Student: The target is the MYND-type domain-containing protein from Blastocystis hominis, perhaps one domain of it: MSAVRSCSNPLCGNTESRPGEFKKCSRCKSACYCSKKCQSAHWKNGHREECKPFVDESQKSAKSAERKSEASTEQTLMLQKECQTMYNNFEMASTDLSKLNLQLDTYKISMKKLTEIDESKDVFCRYGSMYMLHDHATAKQNLQEKMDRLNSKIESVSKQVKYFEKKYKDLEANLKEM
The starting design is a 75-residue minibinder: MARFYKDLSRKQIMRLFRDFVKRNGIRADEKSLELERPSDNAFVFKFRDLDGEEYEVAIIREEVGPEFLKKDRVQ
Where do the two meet?

Tutor: On a strand-rich face of the target, with helices beside it. Everything we say about shape or binding comes from structure prediction; none of it has been measured. In the starting model, the binder's third strand, residues 55 to 60, runs along the target strands around Met130 to Leu133, with backbone hydrogen bonds from Glu56 to Leu133 and from Ala58 to Tyr131. Leu16 and Phe20, on the binder's first helix, cover target methionines. The binder's loop from Pro66 to Val74 reaches Phe124, Cys125 and Arg126, then the target's helical residues Tyr107, Ser110, Leu114 and Lys146.

Student: Trial 1 combines M1Q + S9T + G65L + K71R. How does it fare?

Tutor: It is a far poorer predicted binder, so the starting design remains the working design. Binder Met1 and Ser9 have no steady target contact, Gly65 only grazes Arg126 and Tyr131, and Lys71 rests against Phe124 and Leu133. The variant has no dependable docked pose, so there are no new contacts to compare. K71R keeps the positive charge, so the bulk added by G65L may matter more, but the trial cannot separate them.

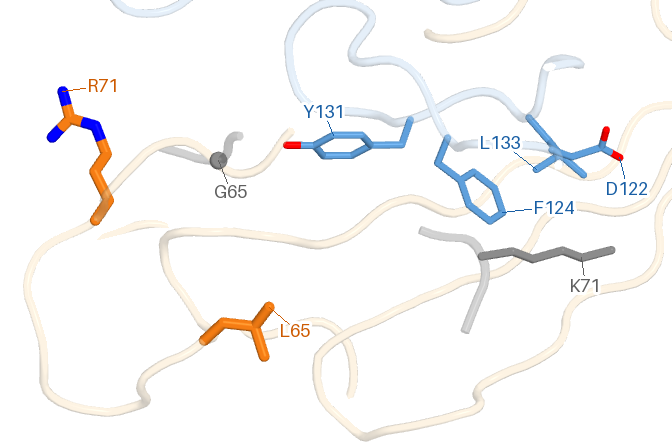
K71R and G65L laid onto the earlier pose, old side chains gray and new ones orange, with the target's Asp122, Phe124, Tyr131 and Leu133 in blue. Here and below, any dashes link polar atoms that lie close in one sampled model; only those that persist from model to model count as bonds in the text.

Student: Trial 2 goes to the third strand and the loop: A58K + I59L + E67K + L69Y.

Tutor: It ranks lower, though it still docks, and the working design stays as it was. Lys58 keeps its contact with Phe124 and its backbone bond to Tyr131. Leu59 still touches Met130 and adds Ser129, and Tyr69 adds Phe124 to its old contacts. The clear loss is at 67, where Glu67 had salt bridges to the target's Arg126 and Lys146 and Lys67 has neither. Putting a positive charge beside two others is a likely reason for the drop. Contacts from Leu16 and Val74 also disappear, so the blame may be shared.

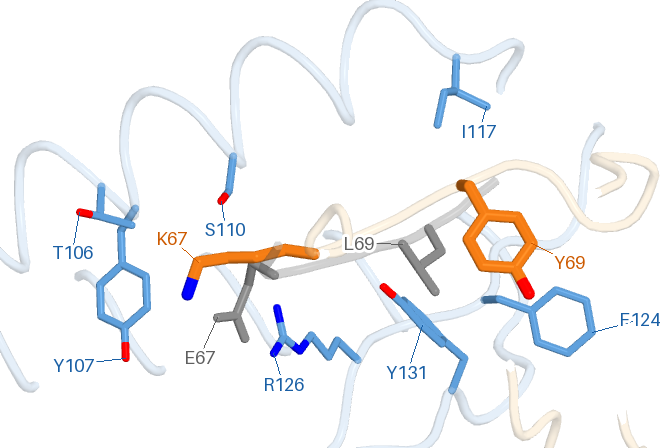
E67K and L69Y, with the target's Thr106, Tyr107, Ser110, Ile117, Phe124, Arg126 and Tyr131.

Student: Trial 3 is a single mutation in the loop, L69P.

Tutor: It ranks far lower, and the working design is unchanged. Leu69 touches the target's Tyr131 and shares a backbone hydrogen bond with Phe124. With proline there, the model finds no reliable way to dock. Proline's ring restricts the backbone, which probably disturbs that pairing. As the only change, L69P carries the whole effect.

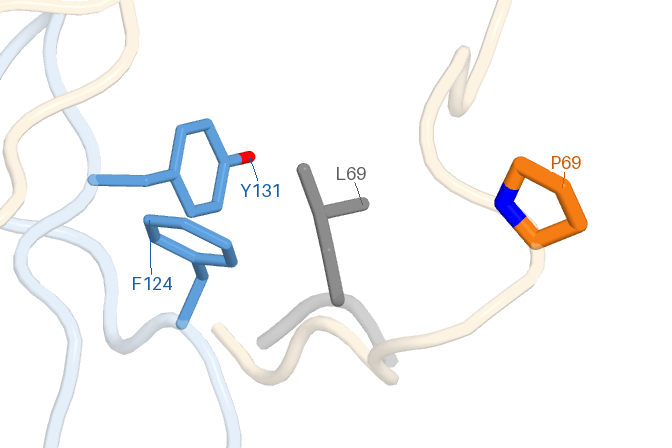
L69P laid onto the earlier pose, with the target's Phe124 and Tyr131.

Student: Trial 4 spreads across helix, strand and loop: F20A + V57L + A58E + F68Y.

Tutor: It is a far poorer predicted binder, and none of the four is kept. Phe20 covers the target's Tyr127, Met130 and Met132, Val57 touches the same two methionines, Ala58 sits by Phe124, and Phe68 reaches Ser110, Leu114 and Cys125. The docked pose is lost with the set. Alanine is probably too small to replace Phe20's coverage, though any of the others could contribute.

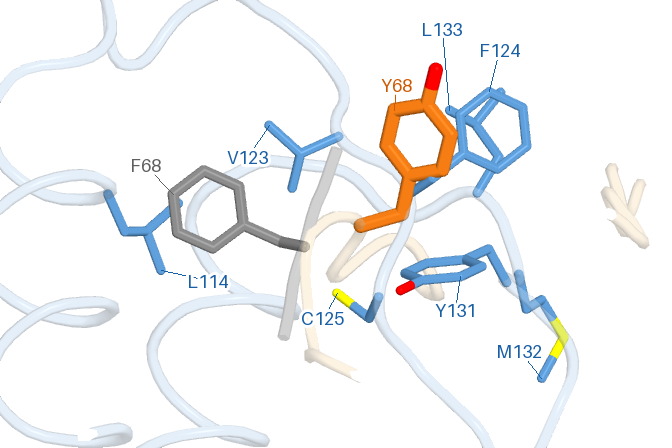
F68Y laid onto the earlier pose, with the target's Leu114, Val123, Phe124, Cys125, Tyr131, Met132 and Leu133.

Student: Trial 5 makes gentler swaps: F20Y + N24Q + Y55F + E56Q.

Tutor: Gentle or not, the set ranks far lower, and the working design holds. Besides Phe20, it alters Asn24, which only brushes the target's Tyr127; Tyr55, which touches Met132; and Glu56, which lies against Phe124 and Leu133. No trustworthy pose remains. Tyrosine's added hydroxyl may sit poorly among the methionines near residue 20, but the trial does not isolate it.

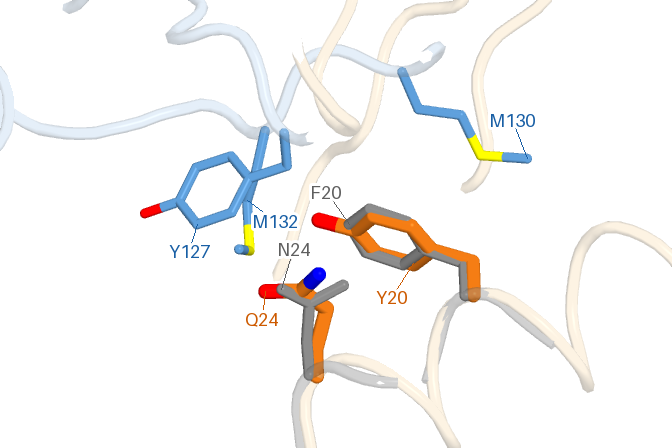
F20Y and N24Q laid onto the earlier pose, with the target's Tyr127, Met130 and Met132.

Student: Trial 6 is M1L + V57D + E67H + F68L.

Tutor: Again a far poorer predicted binder, and the working design does not move. Leu1 replaces a residue without steady contact, but the other three sit at the interface: Val57 on the methionines, Glu67 in its salt bridges, Phe68 against the helix and Cys125. The interface is no longer modelled with confidence. A charged aspartate against Met130 and Met132 is a plausible cause, with the loss of Glu67 another candidate.

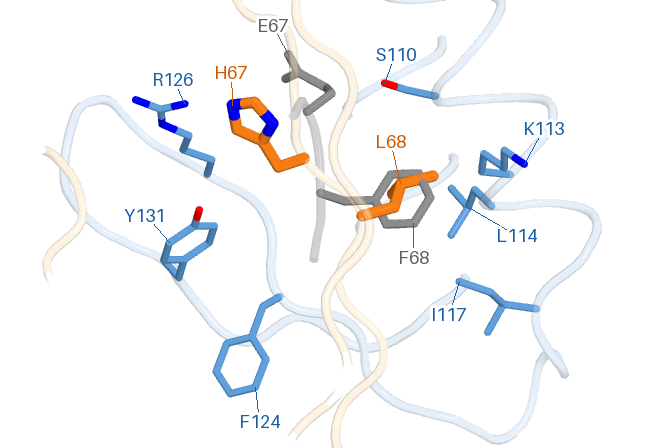
E67H and F68L, with the target's Ser110, Lys113, Leu114, Ile117, Phe124, Arg126 and Tyr131.

Student: Trial 7 changes only residue 68, with F68V.

Tutor: This one ranks higher, and F68V joins the working design. Phe68 had touched the target's Ser110, Leu114 and Cys125; Val68 touches only Val123. Meanwhile its neighbor Glu67 now also lies against Arg126. A smaller side chain may let the loop settle better, but the contact list alone does not explain the gain.

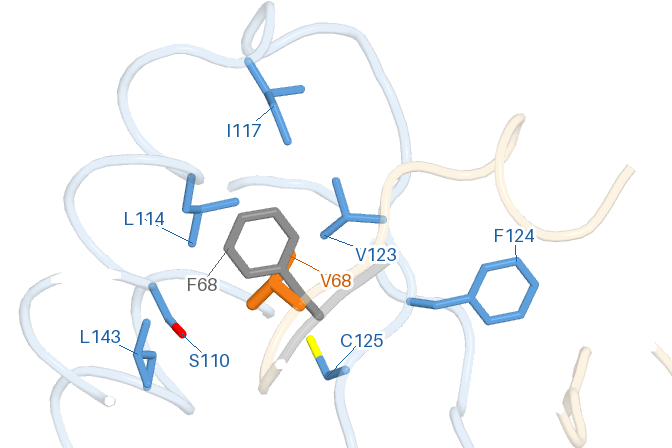
F68V, with the target's Ser110, Leu114, Ile117, Val123, Phe124, Cys125 and Leu143.

Student: Trial 8 builds on that with A58K + I60W + L69M + K71E.

Tutor: It ranks far lower, so the working design keeps only F68V. Ile60 and Leu69 both touch the target's Tyr131, while Ala58 and Lys71 both touch Phe124. The confident pose is gone. Lys58 kept its contacts in trial 2, so it need not be the culprit; tryptophan's much greater bulk at 60 may be harder to fit.

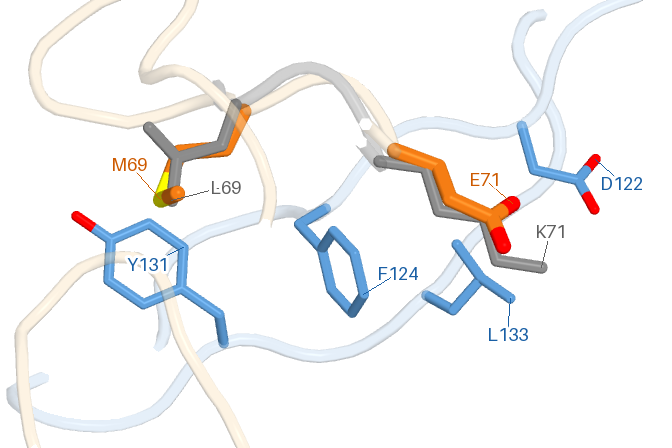
K71E and L69M, with the target's Asp122, Phe124, Tyr131 and Leu133.

Student: Trial 9 tries greasy residues and a proline: F20V + A58P + G65I + E67L.

Tutor: The result is a far poorer predicted binder, and all four are dropped. In the working design, Gly65 makes a backbone hydrogen bond to the target's Arg126, and Ala58 pairs backbone to backbone with Tyr131. The model can no longer settle on an interface. Proline in the middle of a pairing strand is a probable source of trouble, yet E67L also removes the charge behind two salt bridges.

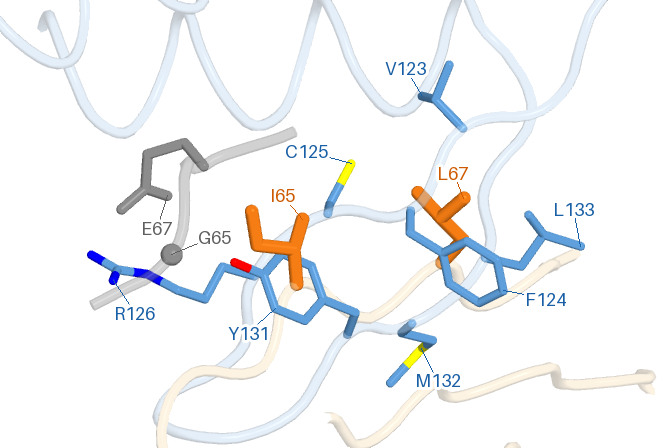
E67L and G65I laid onto the earlier pose, with the target's Val123, Phe124, Cys125, Arg126, Tyr131, Met132 and Leu133.

Student: Trial 10 returns to residue 69 alone, with L69E.

Tutor: It ranks far lower, and the working design stays put. Leu69 still has its contact with the target's Tyr131 and its backbone pairing with Phe124, and the glutamate version docks nowhere convincingly. A charged side chain probably suits this greasy, aromatic spot badly. Here too a single mutation accounts for the whole fall.

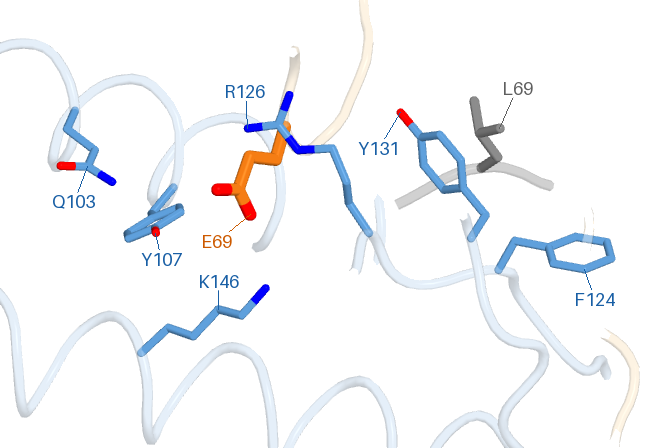
L69E laid onto the earlier pose, with the target's Gln103, Tyr107, Phe124, Arg126, Tyr131 and Lys146.

Student: Trial 11 trims several side chains: F20L + I60V + G65S + E67N.

Tutor: It is a far poorer predicted binder, and nothing is carried forward. Phe20 loses its aromatic ring, Ile60 becomes smaller beside the target's Tyr131, and Gly65 gains a side chain near Arg126. Asparagine has no charge, so it cannot renew Glu67's salt bridges to Arg126 and Lys146, which may be costly. With the pose lost, the four effects cannot be pulled apart.

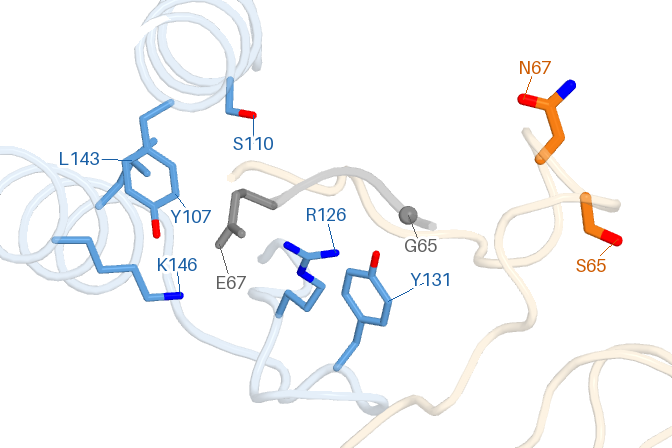
E67N and G65S laid onto the earlier pose, with the target's Tyr107, Ser110, Arg126, Tyr131, Leu143 and Lys146.

Student: Trial 12 is F20L + A58H + P66V + E67Q.

Tutor: It ranks far lower, and the working design survives intact. Glutamine is about the size of glutamate but neutral, so losing the salt bridges is again a likely part of the cost. Pro66 makes a backbone hydrogen bond to the target's Tyr131, and Phe20 and Ala58 hold their usual places. No credible docking is left to show which change matters most.

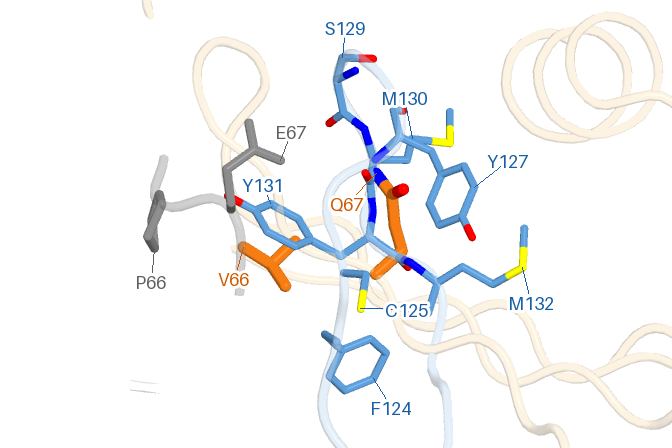
E67Q and P66V laid onto the earlier pose, with the target's Phe124, Cys125, Tyr127, Ser129, Met130, Tyr131 and Met132.

Student: Trial 13 is K46R + G65V + P66T + K71R, and K71R has appeared before.

Tutor: This set ranks higher, and all four mutations enter the working design. Thr66 keeps the backbone bond to the target's Tyr131 and adds a hydrogen bond to Ser110, probably because threonine brings a polar group that proline lacks. Val65 trades Gly65's backbone bond for contact with Arg126. Glu67 gains a backbone bond to Ser110, and Val68 shifts from Val123 to Ser110. Arg71 keeps Lys71's contacts, while Arg46, like Lys46, has no steady one. Leu16 loses Met130, so the gain is not free, and no single mutation earns it.

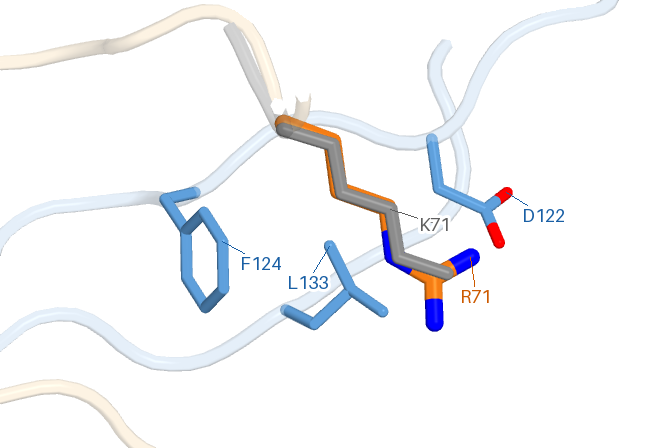
K71R, with the target's Asp122, Phe124 and Leu133.

Student: Trial 14 is I26N + A58F + E67P + R71A.

Tutor: It is a far poorer predicted binder, and the working design is kept. Glu67 now touches the target's Tyr107, Ser110, Arg126 and Leu143 as well as holding its salt bridges and backbone bonds. Proline carries no charge to hold those bridges, a likely loss. Ile26 only skims Met132, but Phe58 and Ala71 also alter real contacts, and no firm pose remains to sort them out.

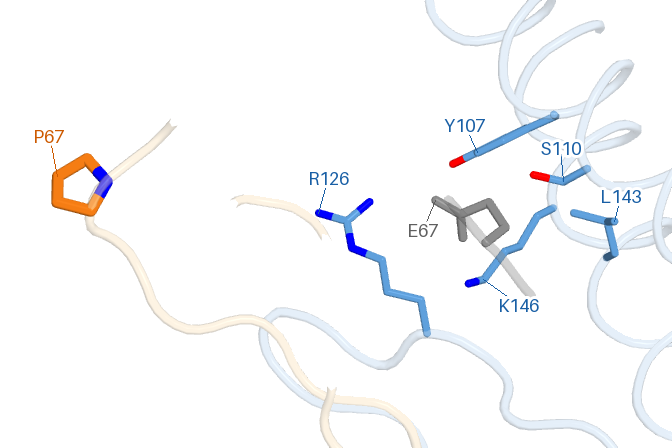
E67P laid onto the earlier pose, with the target's Tyr107, Ser110, Arg126, Leu143 and Lys146.

Student: Trial 15 favors bulk and grease: V57F + A58T + L69F + R71I.

Tutor: It ranks far lower, and none of it is adopted. Val57 touches the target's Met130 and Met132, Leu69 touches Tyr131, and Arg71 lies on Phe124 and Leu133. The predicted interface falls apart. Phenylalanine may be too large for the space valine fills at 57, but that is only one of four possible causes.

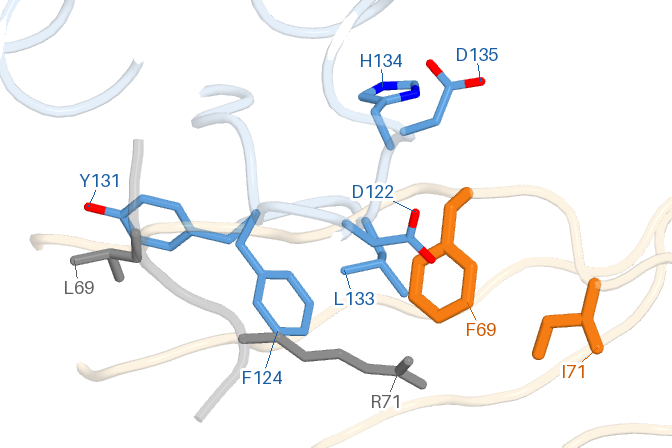
L69F and R71I laid onto the earlier pose, with the target's Asp122, Phe124, Tyr131, Leu133, His134 and Asp135.

Student: Trial 16 is A2G + I59V + K70T + R73E.

Tutor: It ranks higher, and all four are carried forward. Arg73 had no steady contact; Glu73 forms a salt bridge with the target's Lys113, as opposite charges would allow. Val68 also gains a backbone bond to Lys113, and Leu16 regains Met130. Val59 keeps Met130, Thr70 keeps Ile117, and Gly2 stays clear of the target. Val65 and Arg71 lose their listed contacts, so the gain belongs to the set, with Glu73 the most visible addition.

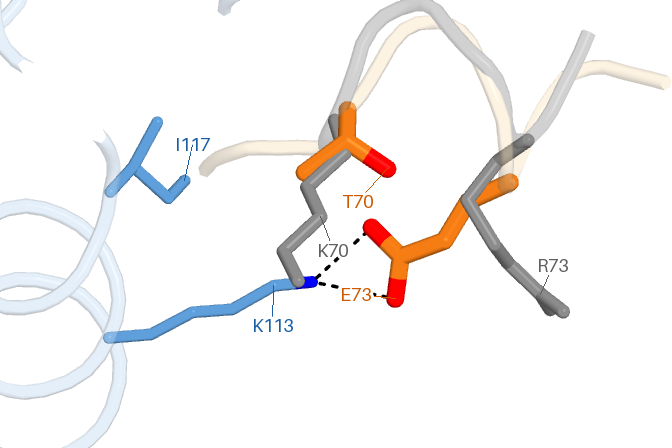
K70T and R73E, with the target's Lys113 and Ile117.

Student: So which design is the overall best?

Tutor: The one from trial 16. It ranks far higher than the start, with a confidently predicted interface, and it carries A2G + K46R + I59V + G65V + P66T + F68V + K70T + K71R + R73E.
The final design: MGRFYKDLSRKQIMRLFRDFVKRNGIRADEKSLELERPSDNAFVFRFRDLDGEEYEVAVIREEVVTEVLTRDEVQ

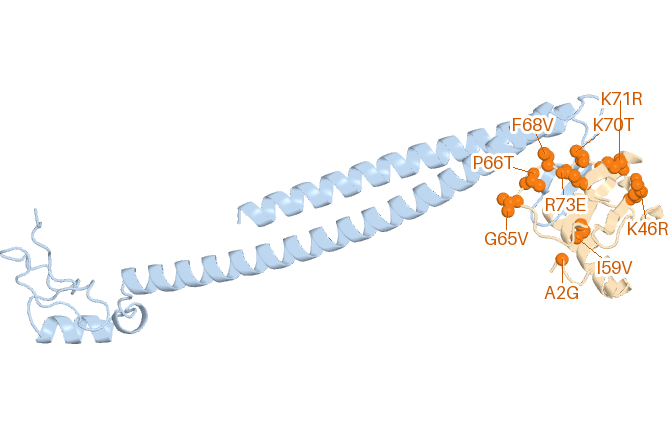
The whole final complex, target pale blue and binder pale orange, with side chains that differ from the start as orange spheres.

Student: What does this target want from a binder?

Tutor: The predictions favor a greasy core with well-placed charges at its edge. Residue 69 gives the firmest lesson: keep leucine by Tyr131 and Phe124, since proline and glutamate each fail alone. Valine at 68 is the other isolated result, and it is favorable.

The rest is less certain, because those mutations came in groups. Phe20 on the methionines and Tyr127 is best left aromatic and free of a hydroxyl; every set replacing it ranks far lower. Val57 and Ile60 look best as modest greasy residues, and Ala58 as a small one in the paired strand, though Lys58 can keep its contacts. At 59, valine serves well.

Glu67 should stay negative, facing Arg126 and Lys146; every set that changes it ranks lower. Glu73 offers a similar match to Lys113. Threonine suits 66, next to Ser110, and valine is accepted at 65, where sets with leucine, isoleucine or serine fail. Arginine is tolerated at 71, although its contacts fade in the final model.

What to avoid, then, is proline in the paired segments, charge against the methionines or Tyr131, and positive charge facing Arg126 and Lys146.